# Designing a minibinder for a STAS/SEC14 domain protein

The target, a STAS/SEC14 domain-containing protein from Alphaproteobacteria: MNDYSITTDTRRGLLHIEMRGYWTQQIFDQFAAEYLDALKRMKSAGGLQLALVDGREFSIQAKEISEQFGALIASCKPLHARRTATVVPSHLNKLQAERAGGDLAARYFIDMTEARAWLFGAEAKAA

The starting design, a 64-residue minibinder: SESEEEIVARELAEKAAKASSKDEAGKIFKDAVGILSKEEIIEVAKKAGFEVTEEFKKELEKLD

In silico complex, binder last:
């Protein structure tokens, strides 16, 4: 199992991220660089509209890693998707994620089906 | 309405009840350090029947 994957779909303006396990500093640093690169590519391709973050296998992270997530999210604010659905495996993970990133265009879910309905249903309705 | 911390507290107690060892249950509560207060963690552990020793309390302080 890899620690993460980042997939871009420029036709839909969609960023799909999967995150797993307990991250070391090295994993976080690699993710942060790849995440920023993906955001820049989406910006060049017409902008990021939607993001789906599948964290169903993502563990509670060390405080230092969680704080760095918050800093990364804040630093990338001009490049964020219009809507981000983040799926977490537990209410404890949800609380950690909310405190780290706040409500920077992200909405947190336990249920992937609900997350997808919110993320893509709003898009379908707007169209 | 139930606070997010209360929801988390119930979730932790349920996971600890399913734990296969005292060490596993202890790790479940320690995951909440920095997210819930130390007092909240101790209270949840006690309600779940986990033995809250002075060593456990010291470990929570170190992680905080």

The site on the target is a helical stretch carrying His91, Leu92, Lys94, Leu95, Gln96, Glu98 and Arg99, together with helical Lys63 and the loop residues Tyr22, Ile60, Gln61, Ala62 and Ser90. The binder meets it mainly with its first and second helices.

All structures and outcomes here are model predictions, and none has been checked by experiment. Each variant is made from, and compared with, the best design so far, called the working design.

## The two helices at His91 and Leu92

What does V8A/K30M do? Binder Val8, in the first helix, packs against target His91, Leu92 and Leu95. Lys30, in the second helix, has no steady contact with the target.

Result: The pair is computed to be favorable and becomes the working design. Ala8 keeps His91 and Leu92 but gives up Leu95, while Met30 stays out of contact. Binder Glu4 gains packing with target His91 and Lys94, and Glu5 with Leu95, although Glu11 loses its hydrogen bond to the Leu92 backbone. A smaller residue 8 may let the helix settle closer, but a contribution from Met30 cannot be excluded.

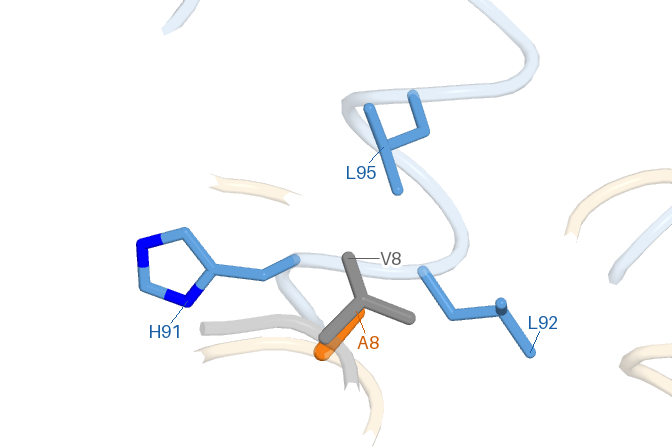
V8A beside target His91, Leu92 and Leu95, with the old side chain gray, the new one orange and target residues blue. In every panel, a dashed line is a polar contact in that particular model; a bond that most other predictions lack is treated as absent in the text.

How does G34L/L36K fare? Binder Gly34, in the second helix, grazes target Arg99, and Leu36, in the following loop, packs against target Leu92.

Result: This variant is computed to be strongly unfavorable, with no reliable binding pose. Leucine may not fit where glycine sat, or lysine may bring a charge against nonpolar Leu92.

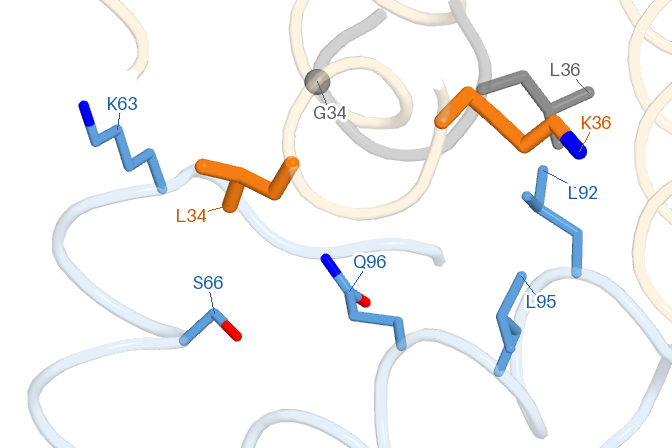
G34L/L36K with target Lys63, Ser66, Leu92, Leu95 and Gln96.

What follows from I7K/A8F? Both binder residues lie against target His91, and Ala8 also meets Leu92.

Result: The substitutions are computed to be highly unfavorable, and the binder cannot be placed with confidence. Phenylalanine probably crowds position 8, though replacing a nonpolar contact with lysine could also hurt.

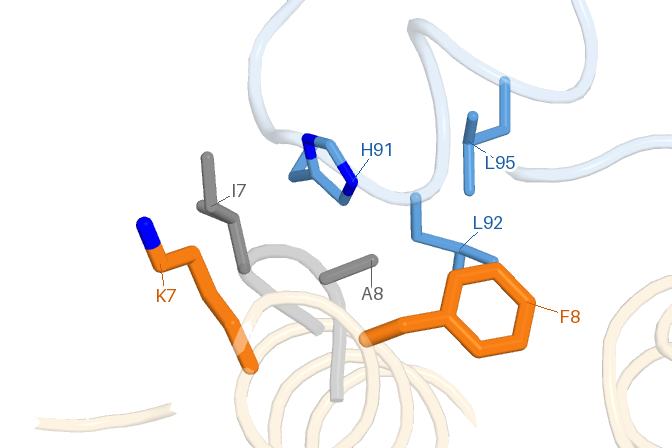
I7K/A8F with target His91, Leu92 and Leu95.

## The margins and the center of the site

What about A17K/D64Q? Neither binder Ala17, in the first helix, nor Asp64, at the C-terminus, touches the target steadily.

Result: The pair is computed to be favorable and is carried forward. Lys17 makes no steady contact, and Gln64 only brushes target Lys63. Elsewhere, binder Glu4 gains a hydrogen bond to target His91, Glu11 regains the Leu92 backbone while losing a hydrogen bond to His91, and Leu12 packs against Leu92. Binder Glu5 and Ala32 lose their packing with Leu95 and Leu92, respectively. Any benefit seems indirect.

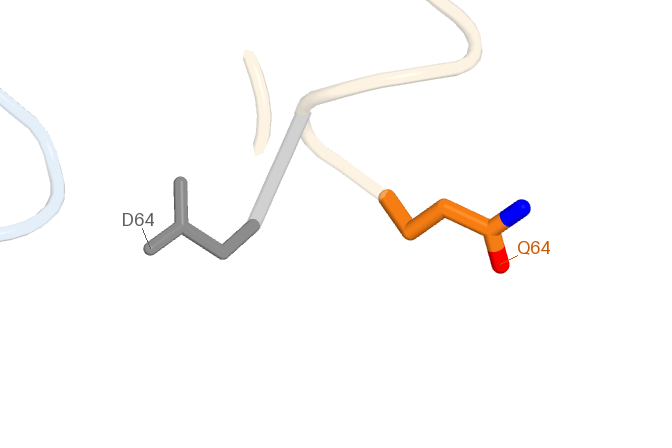
D64Q, with the old binder laid onto the new pose and no target residue near enough to draw.

What does K38A change? Binder Lys38 sits in the third helix, without steady target contact.

Result: The substitution is computed to be unfavorable. Ala38 is also out of contact, yet binder Asp31 loses its hydrogen bond and packing with target Tyr22, and Leu12 leaves Leu92. Binder Glu5 and Ala32 recover their earlier packing. The pose appears to shift, for reasons the contacts do not reveal.

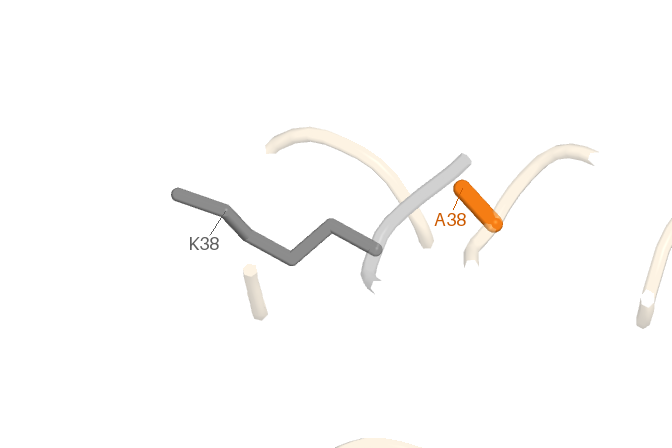
K38A, with no target residue near enough to draw.

What happens with A8L alone? In the working design, binder Ala8 rests against target Leu92.

Result: Leucine is computed to be strongly unfavorable, leaving no dependable pose. Valine and alanine both allow a modelled complex, so the likely problem is too long a side chain in a tight space.

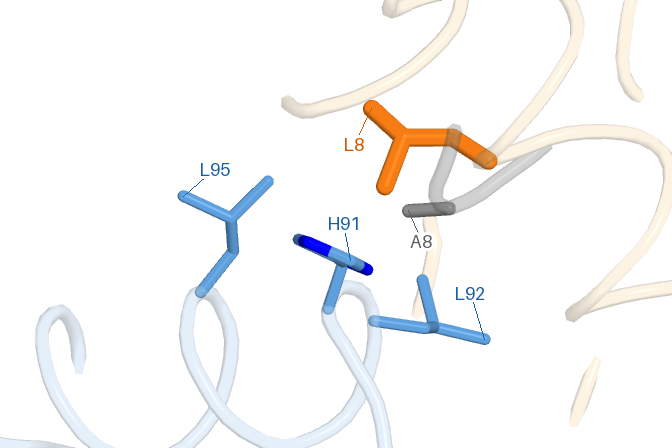
A8L with target His91, Leu92 and Leu95.

How does S20E/Q64D compare? Binder Ser20 lies in a loop with no steady target contact, and Gln64 brushes target Lys63.

Result: The variant is computed to be about neutral, and the working design stays. Glu20 makes no steady contact, and Asp64 skims Lys63 as glutamine did. This suggests that Gln64 is not essential.

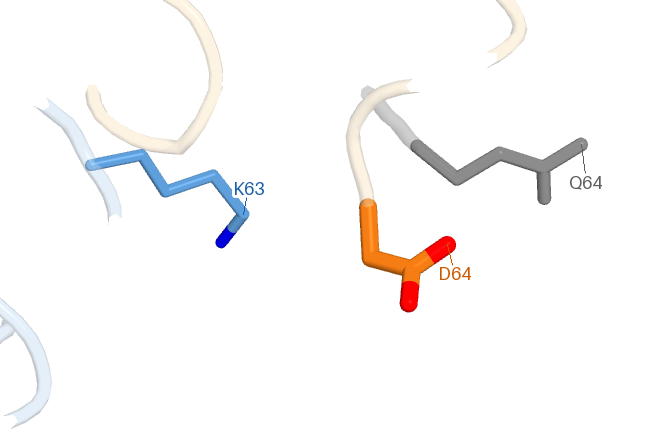
Q64D beside target Lys63.

And A8L/Q64D? This combines substitutions at binder Ala8, against target Leu92, and Gln64, at the edge of target Lys63.

Result: The combination is computed to be very unfavorable, with no trustworthy pose. A8L does the same alone, so crowding at position 8 is a sufficient explanation.

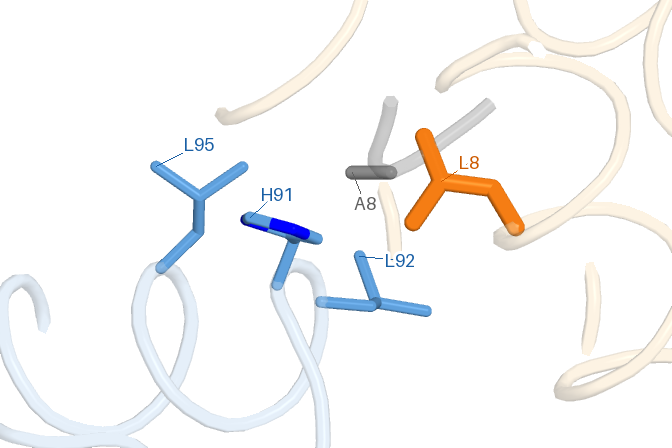
A8L among target His91, Leu92 and Leu95.

What does I7V/L12F do? In the first helix, binder Ile7 packs against target His91 and Leu12 against target Leu92.

Result: The pair is computed to be strongly unfavorable and yields no confident placement. Valine may cover less of His91, or phenylalanine may be too bulky beside Leu92. Staying hydrophobic is evidently not enough.

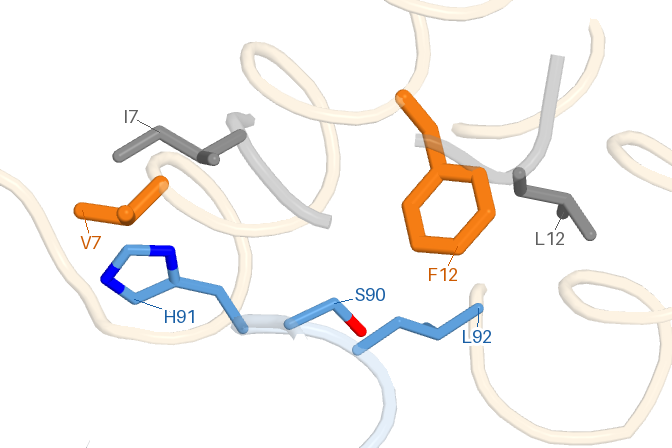
I7V/L12F with target Ser90, His91 and Leu92.

## The Tyr22 side and the Lys94 to Arg99 stretch

What is the effect of D31L/V33T? In the second helix, binder Asp31 hydrogen-bonds to and packs against target Tyr22, while Val33 packs against target Lys63.

Result: These substitutions are computed to be highly unfavorable. Leu31 only grazes target Ile60 and Leu92, and Thr33 has no steady contact. Binder Leu12 also leaves Leu92, while Glu5 and Ala32 regain packing. Leucine's side chain cannot hydrogen-bond to tyrosine, which plausibly matters, but the Lys63 contact disappears at the same time.

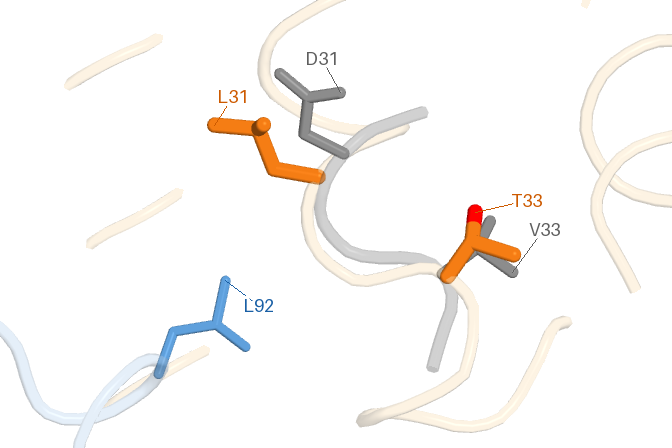
D31L/V33T near target Leu92, with the old binder laid onto the new pose.

How does E4P/I35E fare? Binder Glu4 hydrogen-bonds to target His91, forms a salt bridge with Lys94 and packs against both and Leu95, though it lies near like-charged Glu98. Binder Ile35 nestles among target Ile60, Leu92, Leu95 and Gln96, with its backbone hydrogen-bonded to Arg99.

Result: The variant is computed to be strongly unfavorable, and no reliable pose emerges. Proline removes the polar side chain at position 4, and glutamate puts a charge into a largely nonpolar patch. Either could be responsible.

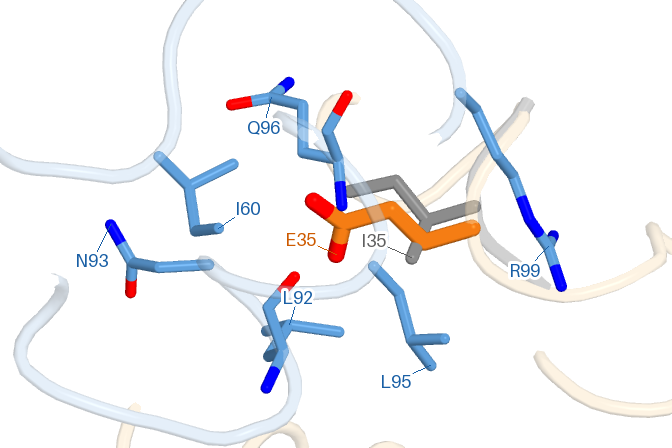
I35E with target Ile60, Leu92, Leu95, Gln96 and Arg99, the variant laid onto the earlier design's pose.

What follows from E5K/L36R? Binder Glu5 forms a salt bridge with target Arg99, and Leu36 now only lightly touches target Leu92 and Arg99.

Result: The pair is computed to be very unfavorable, with the binder's placement uncertain. Both new side chains are positive and would lie near Arg99, so repulsion is a reasonable inference.

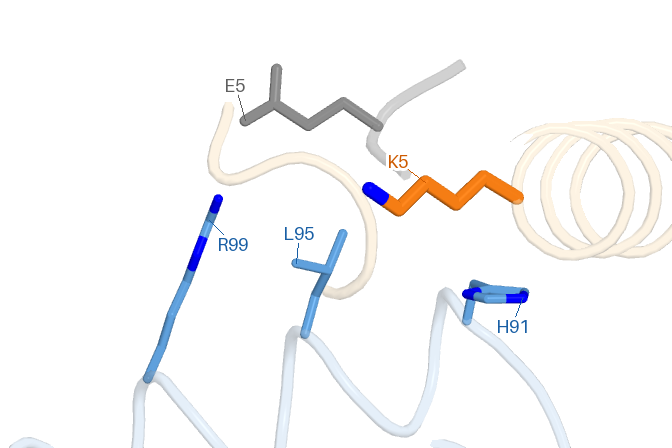
E5K with target His91, Leu95 and Arg99, the variant laid onto the earlier design's pose.

What about E5A? This removes the charge with which binder Glu5 pairs with target Arg99.

Result: The substitution is computed to be roughly neutral and is not kept. Ala5 just reaches target Leu95. The salt bridge seems dispensable, so its loss alone is unlikely to explain the previous variant.

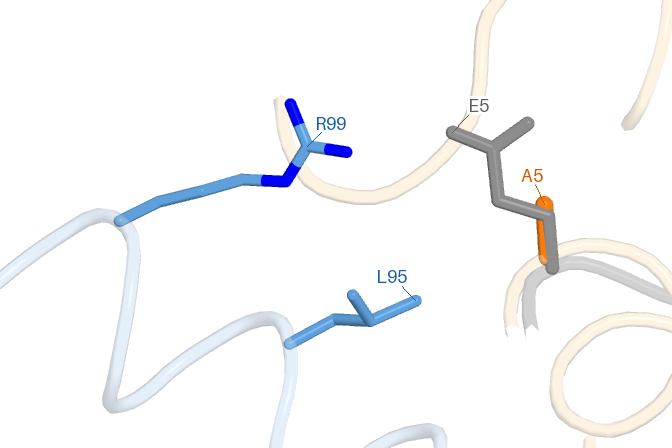
E5A with target Leu95 and Arg99.

## Side chains around His91 and Leu92

What does I7L change? Binder Ile7, which packs against target His91, becomes an isomer with different branching.

Result: Leucine is computed to be unfavorable. It still meets His91, but binder Asp31 loses target Tyr22 and Leu12 loses Leu92, while Glu5 and Ala32 regain packing. Isoleucine's shape may help set the pose, although K38A produces the same contact changes from outside the interface.

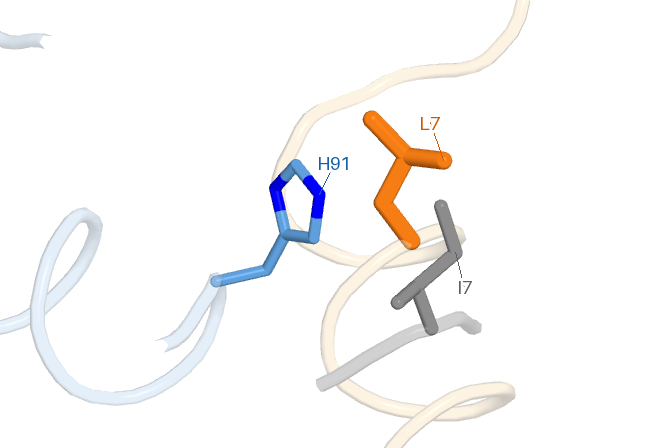
I7L beside target His91.

What happens with L36F? Binder Leu36, in the loop after the second helix, makes only glancing contact with target Leu92 and Arg99.

Result: Phenylalanine is computed to be favorable and joins the working design. Phe36 packs against Leu92, while binder Ile35 gives up target Ile60. The larger nonpolar ring probably fills space that leucine leaves open.

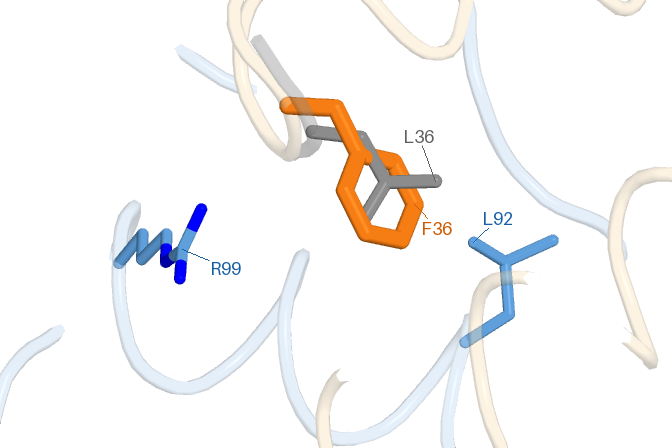
L36F with target Leu92 and Arg99.

How does E11I/D31W compare? Binder Glu11 packs against target Ser90 and His91 and hydrogen-bonds to the backbone of His91 and Leu92. Binder Asp31 hydrogen-bonds to target Tyr22 and packs against it, Gln61 and Ala62.

Result: The variant is computed to be strongly unfavorable and has no dependable pose. Both carboxylates, good hydrogen-bond acceptors, are gone, and tryptophan may also be too large. The effects cannot be separated.

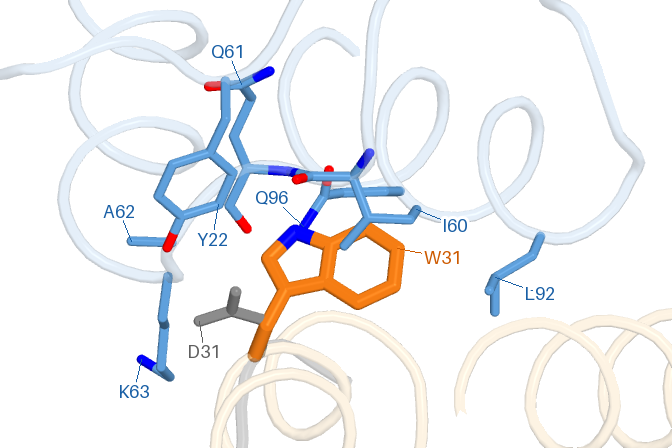
D31W with target Tyr22, Ile60, Gln61, Ala62 and Lys63, the variant laid onto the earlier design's pose.

What is the effect of I7M/L12Q? Binder Ile7 lies against target His91, and Leu12 against target Leu92.

Result: The pair is computed to be highly unfavorable, although both new residues keep those contacts. Binder Glu4 loses packing with His91 and Asp31 loses target Tyr22, while Glu5 gains target Leu95 and Ile35 regains Ile60. Polar glutamine may suit Leu92 poorly, or flexible methionine may position the helix less firmly.

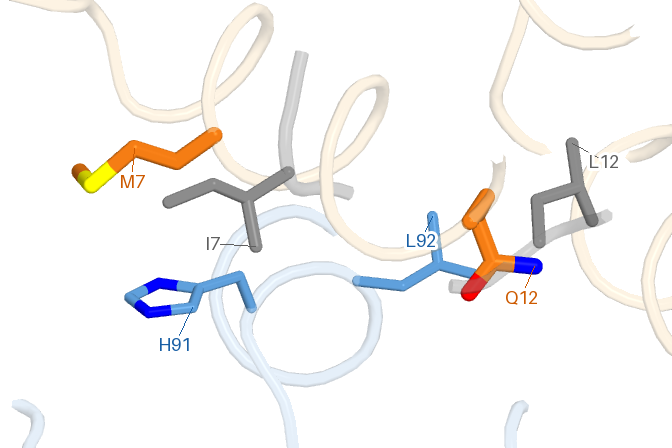
I7M/L12Q with target His91 and Leu92.

What does E4Y/E11S do? Binder Glu4 engages target His91, Lys94 and Leu95, while Glu11 reaches the backbone of target His91 and Leu92.

Result: These substitutions are computed to be strongly unfavorable, and the complex cannot be modelled with confidence. Tyrosine cannot form the salt bridge with Lys94, and serine is probably too short to reach the backbone. Either loss could account for the outcome.

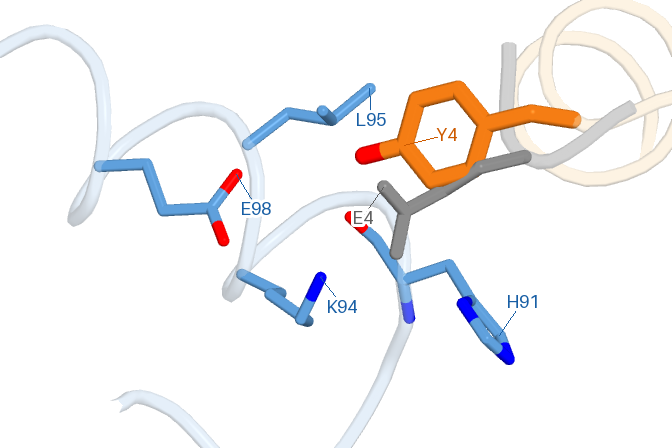
E4Y with target His91, Lys94, Leu95 and Glu98, the variant laid onto the earlier design's pose.

## What this target wants from a binder

The best design carries V8A/A17K/K30M/L36F/D64Q. It is computed to be far more favorable than the start, and its interface is predicted with confidence.

Its sequence: SESEEEIAARELAEKAKKASSKDEAGKIFMDAVGIFSKEEIIEVAKKAGFEVTEEFKKELEKLQ

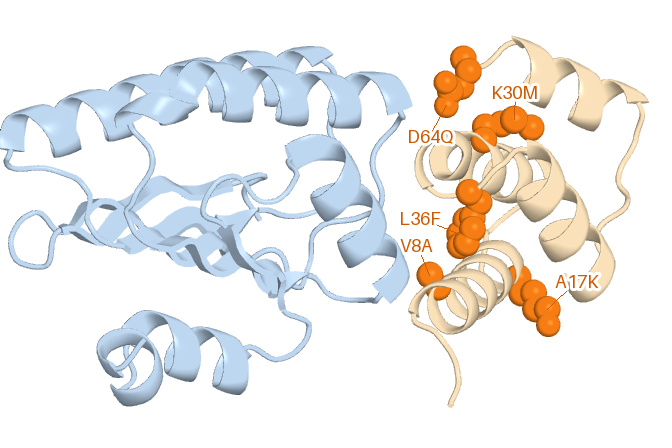
The whole final complex, with the target pale blue, the binder pale orange and side chains that differ from the start as orange spheres.

The predictions favor close nonpolar packing around target His91 and Leu92. On the binder, that means a small residue at position 8, isoleucine at 7, leucine at 12, isoleucine at 35 and phenylalanine at 36. Single substitutions support Ala8 over leucine, Ile7 over leucine and Phe36 over leucine.

Around this center, they favor keeping acidic side chains on the binder: Glu4 for target His91 and Lys94, Glu11 for the His91 and Leu92 backbone, and Asp31 for Tyr22. The case for these, as for Leu12 and Ile35, rests on modelled contacts and paired substitutions. Binder Lys15, Lys27 and Val33 add packing against target Ile60, Tyr22 and Lys63, respectively.

The predictions argue against bulk at binder position 8 and, less directly, against charge in the nonpolar patch or positive residues near target Arg99. Binder positions 5, 20 and 64 appear more tolerant, but Lys38 is better kept even though it makes no steady contact with the target.